Designing a nanobody against a putative pterin-4-alpha-carbinolamine dehydratase

The surface this nanobody covers is built around a helix and the loop that follows it, where charged side chains mix with small hydrophobic patches. It belongs to a putative pterin-4-alpha-carbinolamine dehydratase from Planctomycetota. All structures and effects on binding described here are computed predictions, not laboratory measurements.

Target sequence: MNGTSANALREKSCKPCEGGTEPLERDKVEQTLAELNGWDLDEGGKMIRRKWATRDFKTAVEFVNRVADVAEQEQHHPDLHLTGYRNVTIELTTHAIDGLSENDFIVAAKIDDLPVTLKKEQG

Starting nanobody: QVQLQESGGGLVQAGGSLRLSCVASGRSISALYMVWFRQAPGKERKFVAAIHGGSTYYAESVKGRFTISRDNAKNTVHLQMNSLKPEDTAVYYCHSRDSEYGAAYWGKGTQVTVSS

Modelled complex:
Amino acid sequence: MNGTSANALREKSCKPCEGGTEPLERDKVEQTLAELNGWDLDEGGKMIRRKWATRDFKTAVEFVNRVADVAEQEQHHPDLHLTGYRNVTIELTTHAIDGLSENDFIVAAKIDDLPVTLKKEQG
Amino acid sequence: QVQLQESGGGLVQAGGSLRLSCVASGRSISALYMVWFRQAPGKERKFVAAIHGGSTYYAESVKGRFTISRDNAKNTVHLQMNSLKPEDTAVYYCHSRDSEYGAAYWGKGTQVTVSS
Repeated sequence: MNGTSANALREKSCKPCEGGTEPLERDKVEQTLAELNGWDLDEGGKMIRRKWATRDFKTAVEFVNRVADVAEQEQHHPDLHLTGYRNVTIELTTHAIDGLSENDFIVAAKIDDLPVTLKKEQG
Repeated sequence: QVQLQESGGGLVQAGGSLRLSCVASGRSISALYMVWFRQAPGKERKFVAAIHGGSTYYAESVKGRFTISRDNAKNTVHLQMNSLKPEDTAVYYCHSRDSEYGAAYWGKGTQVTVSS
């Protein structure tokens, strides 16, 4: 039960989804999202996403590279979007099951721990 | 920078009804993912209901009995709880997520006690 805290998730490693694996139920998804900070569901409930407004273009590229390292280590790859030269959007889903798995949350929690310099607060 | 304040809890007999409110300040609730959680004594916090955009979602244990709604003009989310059972006894928390700032917020909670 407490294995869904952000710290517990960061200590886990992604596992391949076996045939017949079901997506996480909405209750579990919502309870797990509550342990993370800033990730939202899409309208279909099958993808989680988070946005960062980084300081500048180089910061955004460096952050994306760090995300890539996590994704390669875990063998679970998000969609990465760099727009407006410094805005990064990261989306996670498990295509094999057309929904969300624990792997999506493991990677999200690890991404949340990566260093990134954000633009200065403007209100 | 978002603050959430719950109200409407209390003591009610089984089979009764209560309406909880969560008033948000700092941001319009139309921009927020708004969620109710509850926590019974000695138990972990559990999802109850969510509203985001035009969609609502419910935990299986409350479907058909609870209704989440929002009043954008008053920046308030409501949880209408009907056919209450003793197992609904818990502190109910309002929770929101703010994707623009990568942040999440919790209210202080409101106690609901359902007597048999």

Residues are numbered sequentially along each chain, not by an antibody scheme. At the start, the binder's framework residues Phe37, Phe47 and Trp106 lie against the helix, while its Tyr33 and Arg97 converge on target Glu30. Every edit is made in the binder, and each trial is compared with the baseline, the best design so far.

1. What do Gly102Asp and Ala103Gln do in CDR3, where both original residues graze target Asn37 and Gly38, and the glycine also brushes target Arg50? Predicted affinity decreases sharply. Asp102 forms a salt bridge with target Arg50, while Gln103 finds no lasting partner. The charge pair may not repay the cost of fitting larger side chains into this loop.

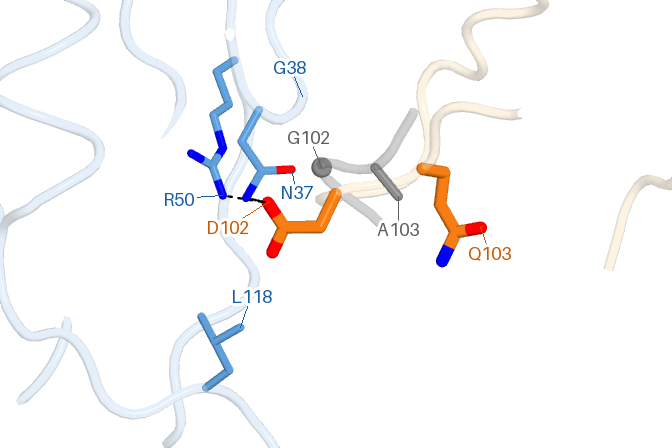
Gly102Asp and Ala103Gln near target Asn37, Gly38 and Arg50, with old side chains gray, new ones orange and target residues blue. In every panel, a dashed line is a polar contact in that particular model; some don't hold up in repeat predictions, and the text doesn't count them.

2. How does the binder fare with Tyr57Arg, at a CDR2 residue resting on target Arg26, and Ala103Met, beside target Asn37 and Gly38? It scores far below the baseline and cannot be placed reliably on the target. Repulsion between the two arginines is plausible, though the larger methionine could also contribute.

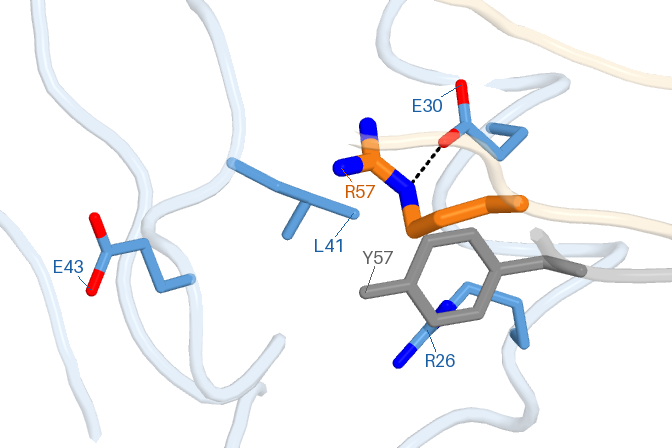
Tyr57Arg with target Arg26, Glu30, Leu41 and Glu43.

3. What if Tyr57Glu replaces the ring on target Arg26, while Gly102Glu replaces the glycine near target Arg50? The modelled interaction gets much weaker, and no dependable binding arrangement emerges. Placing acids near arginines is apparently not enough, perhaps because the loop needs the small size or flexibility of glycine.

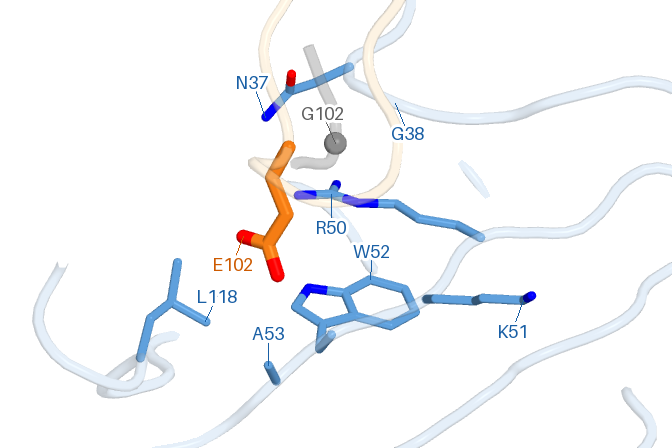
Gly102Glu with target Asn37, Gly38, Arg50 and Lys51.

4. Tyr33 in CDR1 hydrogen-bonds to target Arg26 and Glu30 and lies against target Glu30 and Leu41, while Tyr101 in CDR3 has no steady contact. What comes of Tyr33Phe with Tyr101Arg? Predicted binding is essentially unchanged, and the baseline stays. Phe33 rests on target Asp40, and Arg101 has no regular partner. The hydroxyl's hydrogen bonds seem dispensable, unless other changes offset their loss.

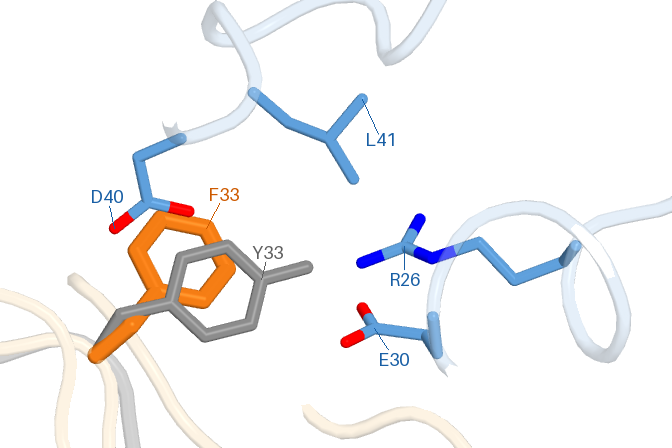
Tyr33Phe among target Arg26, Glu30, Asp40 and Leu41.

5. What happens when Tyr57Lys replaces the ring on target Arg26, and Arg97Lys replaces the CDR3 arginine that pairs with target Glu30 and leans on target Leu33? Predicted binding is greatly reduced, leaving the binder's position uncertain. Lysine keeps the charge at 97 but lacks arginine's flat, multiply hydrogen-bonding tip, which may matter. Lys57 could also repel target Arg26.

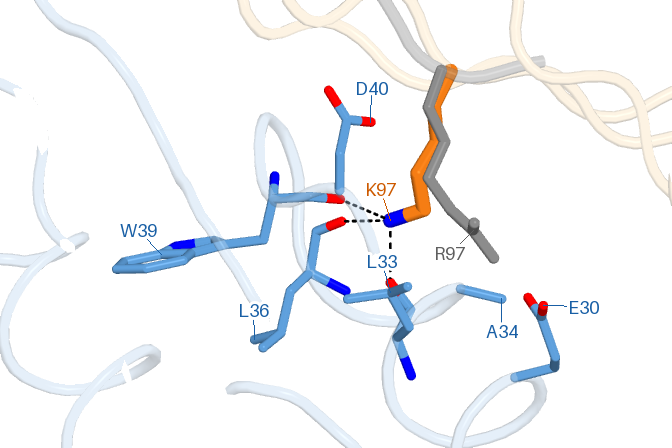
Arg97Lys with target Glu30, Leu33 and Asp40.

6. How does Tyr57Glu, facing target Arg26, do alongside Ala103Tyr, at the alanine that skims target Asn37 and Gly38? The pair scores below the baseline. Glu57 lies against target Arg26 and forms a salt bridge with it, and Tyr103 hydrogen-bonds to target Glu121. Exposed polar bonds compete with water and may add little. Glu57 does permit a defined complex here, which casts suspicion on Gly102Glu in trial 3.

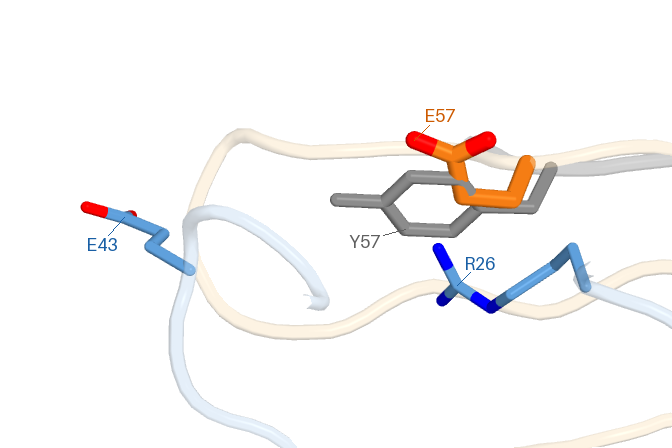
Tyr57Glu beside target Arg26 and Glu43.

7. What follows from Tyr101Thr, at a residue with no stable contact, and Gly102Trp, at the glycine grazing target Asn37, Gly38 and Arg50? Predicted affinity decreases steeply. Trp102 lies on target Lys51, Thr101 stays unengaged, and binder Phe37 loses its contact with target Gln31. Accommodating the large ring may shift the framework on the helix.

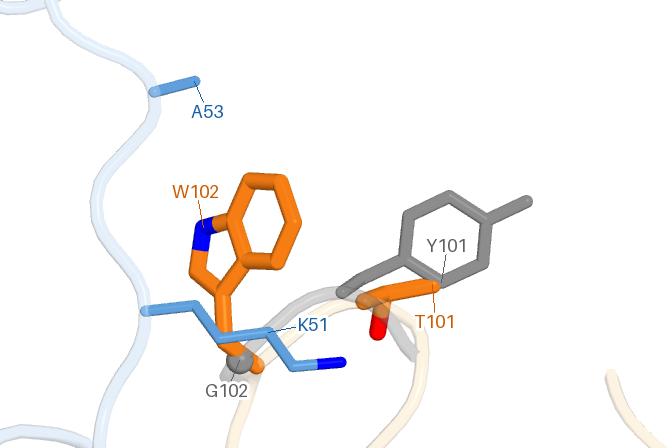
Gly102Trp and Tyr101Thr near target Lys51 and Ala53, with the old binder laid onto the new pose.

8. What about Tyr33Trp, at the tyrosine touching target Arg26, Glu30 and Leu41, together with Tyr101Arg, at the one without a steady partner? Predicted binding is improved, and both edits enter the baseline. Trp33 rests against target Arg26 and Leu41 and hydrogen-bonds to the leucine's backbone. Binder His52 now meets target Glu43, and binder Arg97 lies against target Asp40. Arg101 makes no lasting contact and was also present in trial 4, so the tryptophan accounts for the difference between those trials, probably by combining a broad ring with a hydrogen-bond donor.

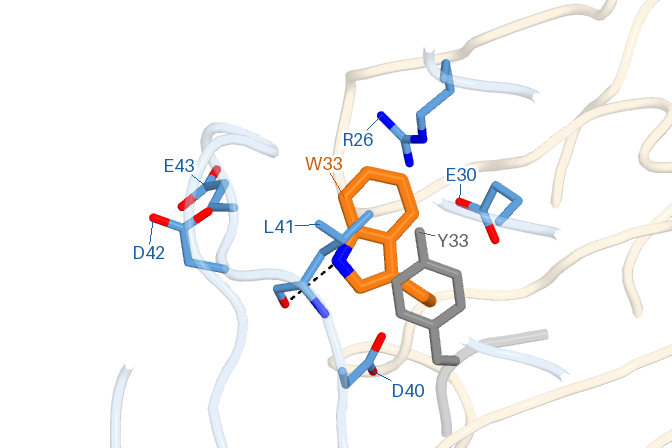
Tyr33Trp with target Arg26, Glu30 and Asp40 through Glu43.

9. Binder Ala103 and Ala104 both brush target Asn37, and the former also skims target Gly38. What is the effect of Ala103Gln with Ala104Phe? The modelled interaction gets weaker. Phe104 settles on target Gly38 and Trp39, Gln103 holds no contact, and binder His52 gains a hydrogen bond to target Glu43. However, the baseline's backbone hydrogen bond between binder Ser99 and target Lys51 disappears, which may outweigh the gains.

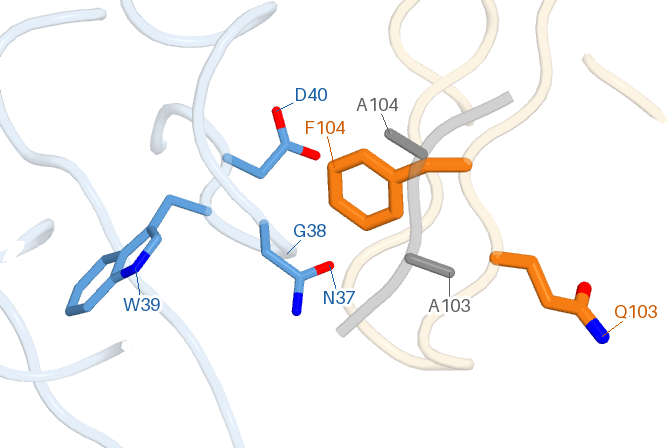
Ala104Phe and Ala103Gln beside target Asn37 through Asp40.

10. Binder Arg97 now forms salt bridges with target Glu30 and Asp40, and the backbone of binder Ser99 bonds to that of target Lys51. Where do Arg97Ser and Ser99Tyr leave the design? It scores far below the baseline, without a trustworthy pose. Short, neutral serine cannot replace those salt bridges, a likely cause, although tyrosine might also crowd the loop.

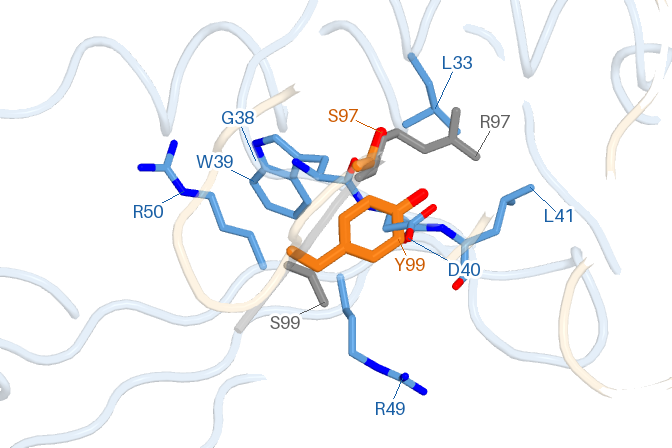
Ser99Tyr and Arg97Ser laid onto the earlier design's pose, near target Leu33, Asp40 and Arg49.

11. How does the interface respond to Tyr57Leu, at the contact with target Arg26, and Gly102Val, at the glycine lightly touching target Asn37, Gly38, Arg50 and Lys51? Predicted binding is much reduced, and the complex is too uncertain to show contacts. Branched valine allows fewer backbone shapes than glycine and may distort CDR3, but its effect cannot be separated from the leucine's.

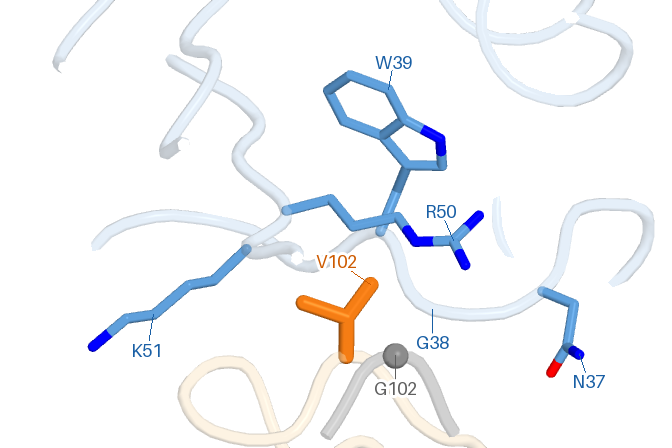
Gly102Val laid onto the earlier design's pose, near target Asn37, Gly38, Arg50 and Lys51.

12. His52 in CDR2 rests on target Glu43, and Glu100 in CDR3 forms a salt bridge with target Lys51. What do His52Tyr and Glu100Asp bring? Predicted affinity increases, and both are carried forward. Tyr52 keeps the contact with target Glu43, Asp100 only grazes target Lys51, and binder Trp33 gains a hydrogen bond to the backbone of target Asp42. The binder may sit better along the target loop, though neither edit can be credited alone.

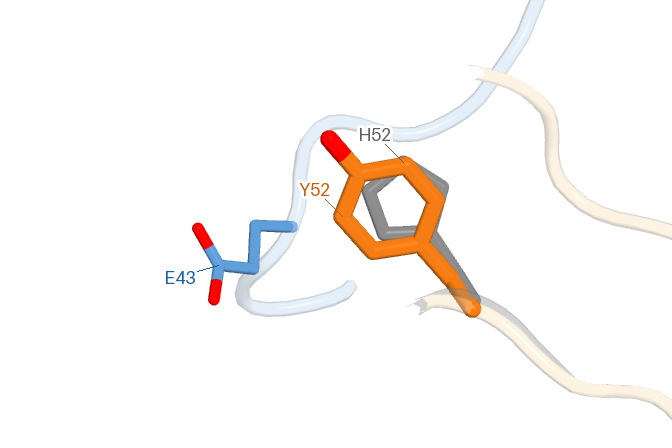
His52Tyr beside target Glu43.

13. What results from Ala50Arg, at a CDR2 alanine just reaching target Arg26 and Glu30, with Ser99Tyr, at the serine that rests on target Arg49 and bonds to target Lys51? These edits are expected to reduce affinity greatly, and no clear docking position is found. Both put bulky side chains where small ones sat, so crowding is a reasonable guess.

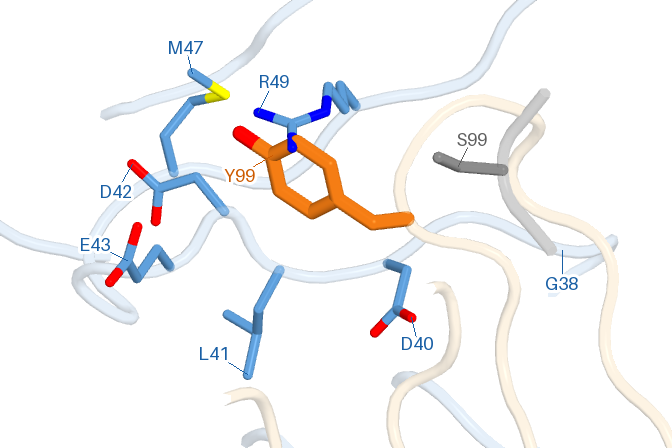
Ser99Tyr laid onto the earlier design's pose, near target Asp40, Asp42 and Arg49.

14. Binder Trp33 lies on target Arg26 and Leu41 and bonds to the target loop's backbone, while binder Ser99 meets target Arg49 and Lys51. How do Trp33Tyr and Ser99Glu compare? The modelled interaction gets far weaker. Tyr33 hydrogen-bonds to target Arg26 and Glu30, and binder Glu99 and Asp100 form salt bridges with target Arg49 and Lys51, respectively. These gains seemingly fail to replace the tryptophan's backbone bonds and a lost contact between binder Val35 and target Glu30.

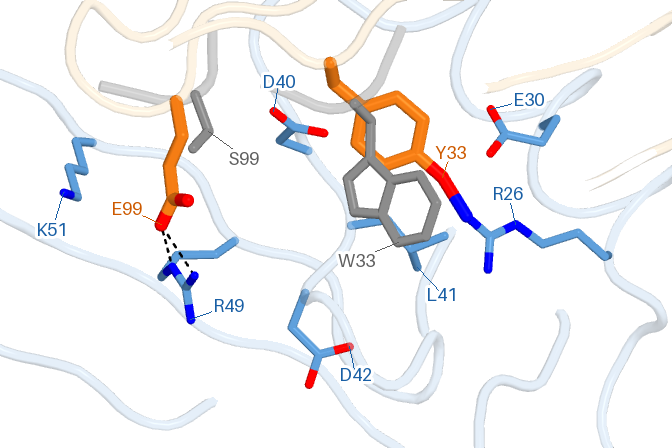
Trp33Tyr and Ser99Glu with target Arg26, Glu30, Leu41, Arg49 and Lys51.

15. What do Ser28Thr and Leu32Ile do at two CDR1 positions that have no persistent contact with the target? Predicted binding is improved, and this design becomes the baseline. Neither new residue engages the target steadily, although framework Lys46 now touches target Asn2. The contacts do not clearly explain the gain; the branched side chains might help set the shape of CDR1.

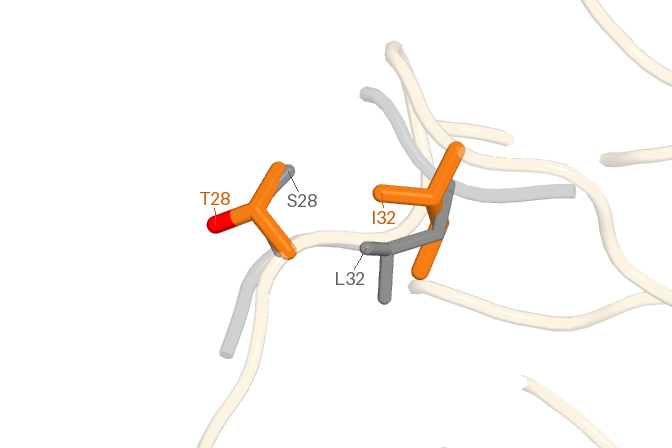
Ser28Thr and Leu32Ile, with no target residue close enough to be drawn.

16. What happens in CDR2 when Tyr52Glu and Tyr57Pro replace the rings lying on target Glu43 and Arg26, respectively? The design scores about level with the baseline, and the edits are not kept. Pro57 still rests on target Arg26, Glu52 only brushes target Glu43, and binder Lys46 leaves target Asn2. Neither ring appears essential in this combination.

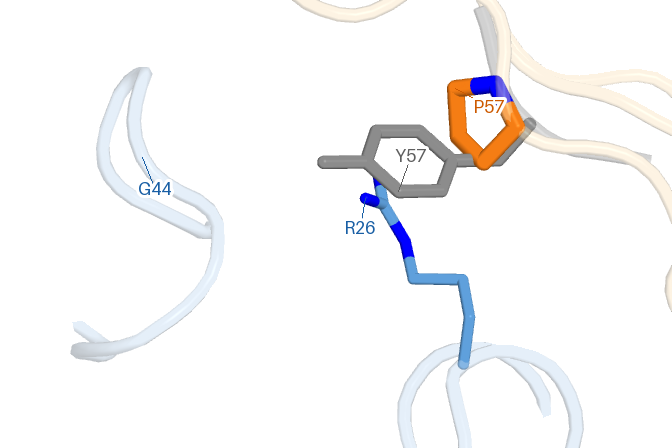
Tyr57Pro beside target Arg26 and Gly44.

17. How does Trp33Tyr, at the ring touching target Arg26, Leu41 and Asp42, combine with Val35Lys, at the CDR1 valine resting on target Glu30? Predicted affinity decreases greatly, and the binder has no well-defined placement. Although lysine could pair with glutamate, it may be too long here or compete with binder Arg97. Losing the tryptophan probably adds to the cost.

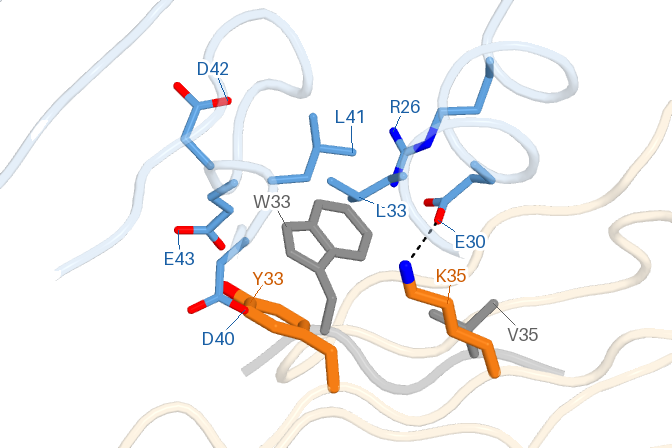
Trp33Tyr and Val35Lys with target Arg26, Glu30, Leu41 and Asp42.

18. What if Arg97Leu replaces the arginine spanning target Glu30 and Asp40, and Gly102Leu the glycine skimming target Asn37, Gly38, Arg50 and Lys51? Predicted binding is severely reduced, with no credible arrangement of the complex. Leucine offers the two acids no countercharge and may also hinder the loop at 102, so either edit could be responsible.

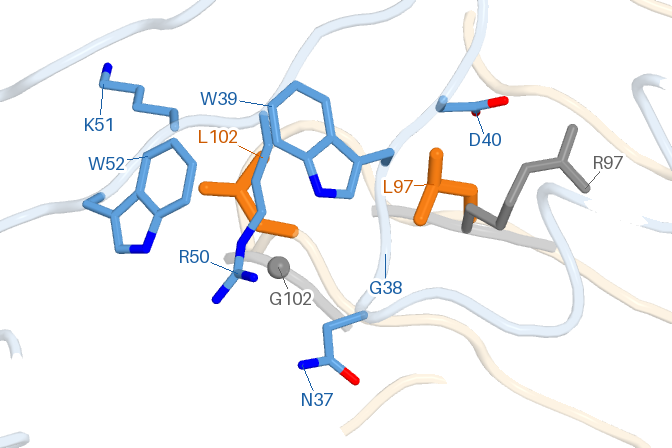
Arg97Leu and Gly102Leu laid onto the earlier design's pose, near target Asn37, Gly38, Asp40 and Arg50.

19. What comes of Ser99Gly, at the serine against target Arg49 and Lys51, with Gly102Asp, at the glycine near target Arg50? The design scores far below the baseline. Gly99 only grazes target Gly38 and Lys51. Binder Asp102 and Asp100 form salt bridges with target Arg50 and Lys51, respectively, and binder Tyr57 bonds to the backbone of target Glu43. Yet the hydrogen bond from binder Trp33 moves from target Asp42 to Leu41, and binder Val35 and Arg97 lose their respective contacts with target Glu30 and Leu33. The new charge pairs may come at the expense of a close fit on the helix.

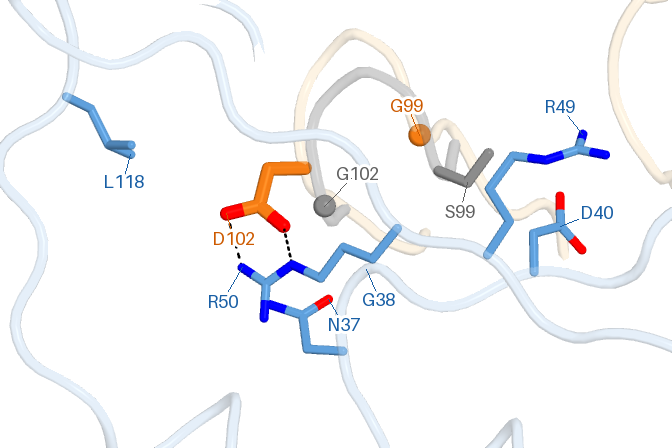
Ser99Gly and Gly102Asp with target Gly38, Asp40, Arg49 and Arg50.

The best design overall comes from trial 15. It carries Ser28Thr, Leu32Ile, Tyr33Trp, His52Tyr, Glu100Asp and Tyr101Arg, and its predicted binding is greatly improved over the start, with a confidently modelled interface.

Final sequence: QVQLQESGGGLVQAGGSLRLSCVASGRTISAIWMVWFRQAPGKERKFVAAIYGGSTYYAESVKGRFTISRDNAKNTVHLQMNSLKPEDTAVYYCHSRDSDRGAAYWGKGTQVTVSS

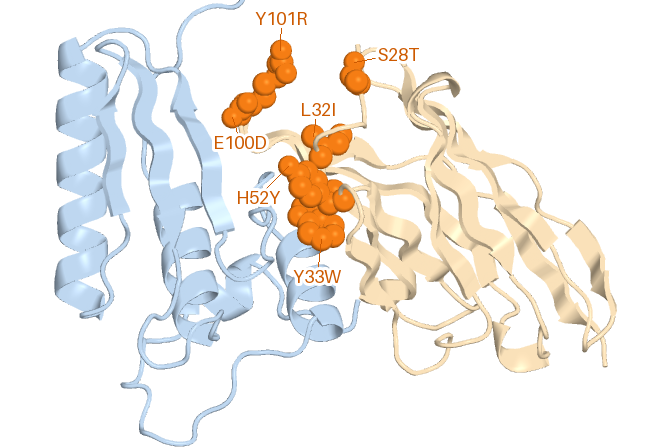
The whole final complex, with the target pale blue, the binder pale orange and side chains that differ from the start as orange spheres.

Against this target, the predictions favor a binder that covers the helix with hydrophobic side chains, here Val35, Phe37, Phe47 and Trp106, though the three aromatic residues were never varied. They favor tryptophan at binder position 33, lying on target Arg26 and Leu41 and bonding to the loop backbone, and arginine at 97, spanning target Glu30 and Asp40. Tyrosines at binder positions 52 and 57 suit target Glu43 and Arg26, although glutamate and proline together do about as well. Binder Thr28 and Ile32 are favored as a pair, without steady contacts of their own.

In CDR3, the predictions favor keeping Ser99, whose backbone pairs with target Lys51, along with the small Gly102 and Ala103. Every trial that replaces one of these, or binder Arg97, reduces predicted binding, though each involves two edits. The changes to avoid are extra bulk at those small positions and new salt bridges that cost close packing on the helix.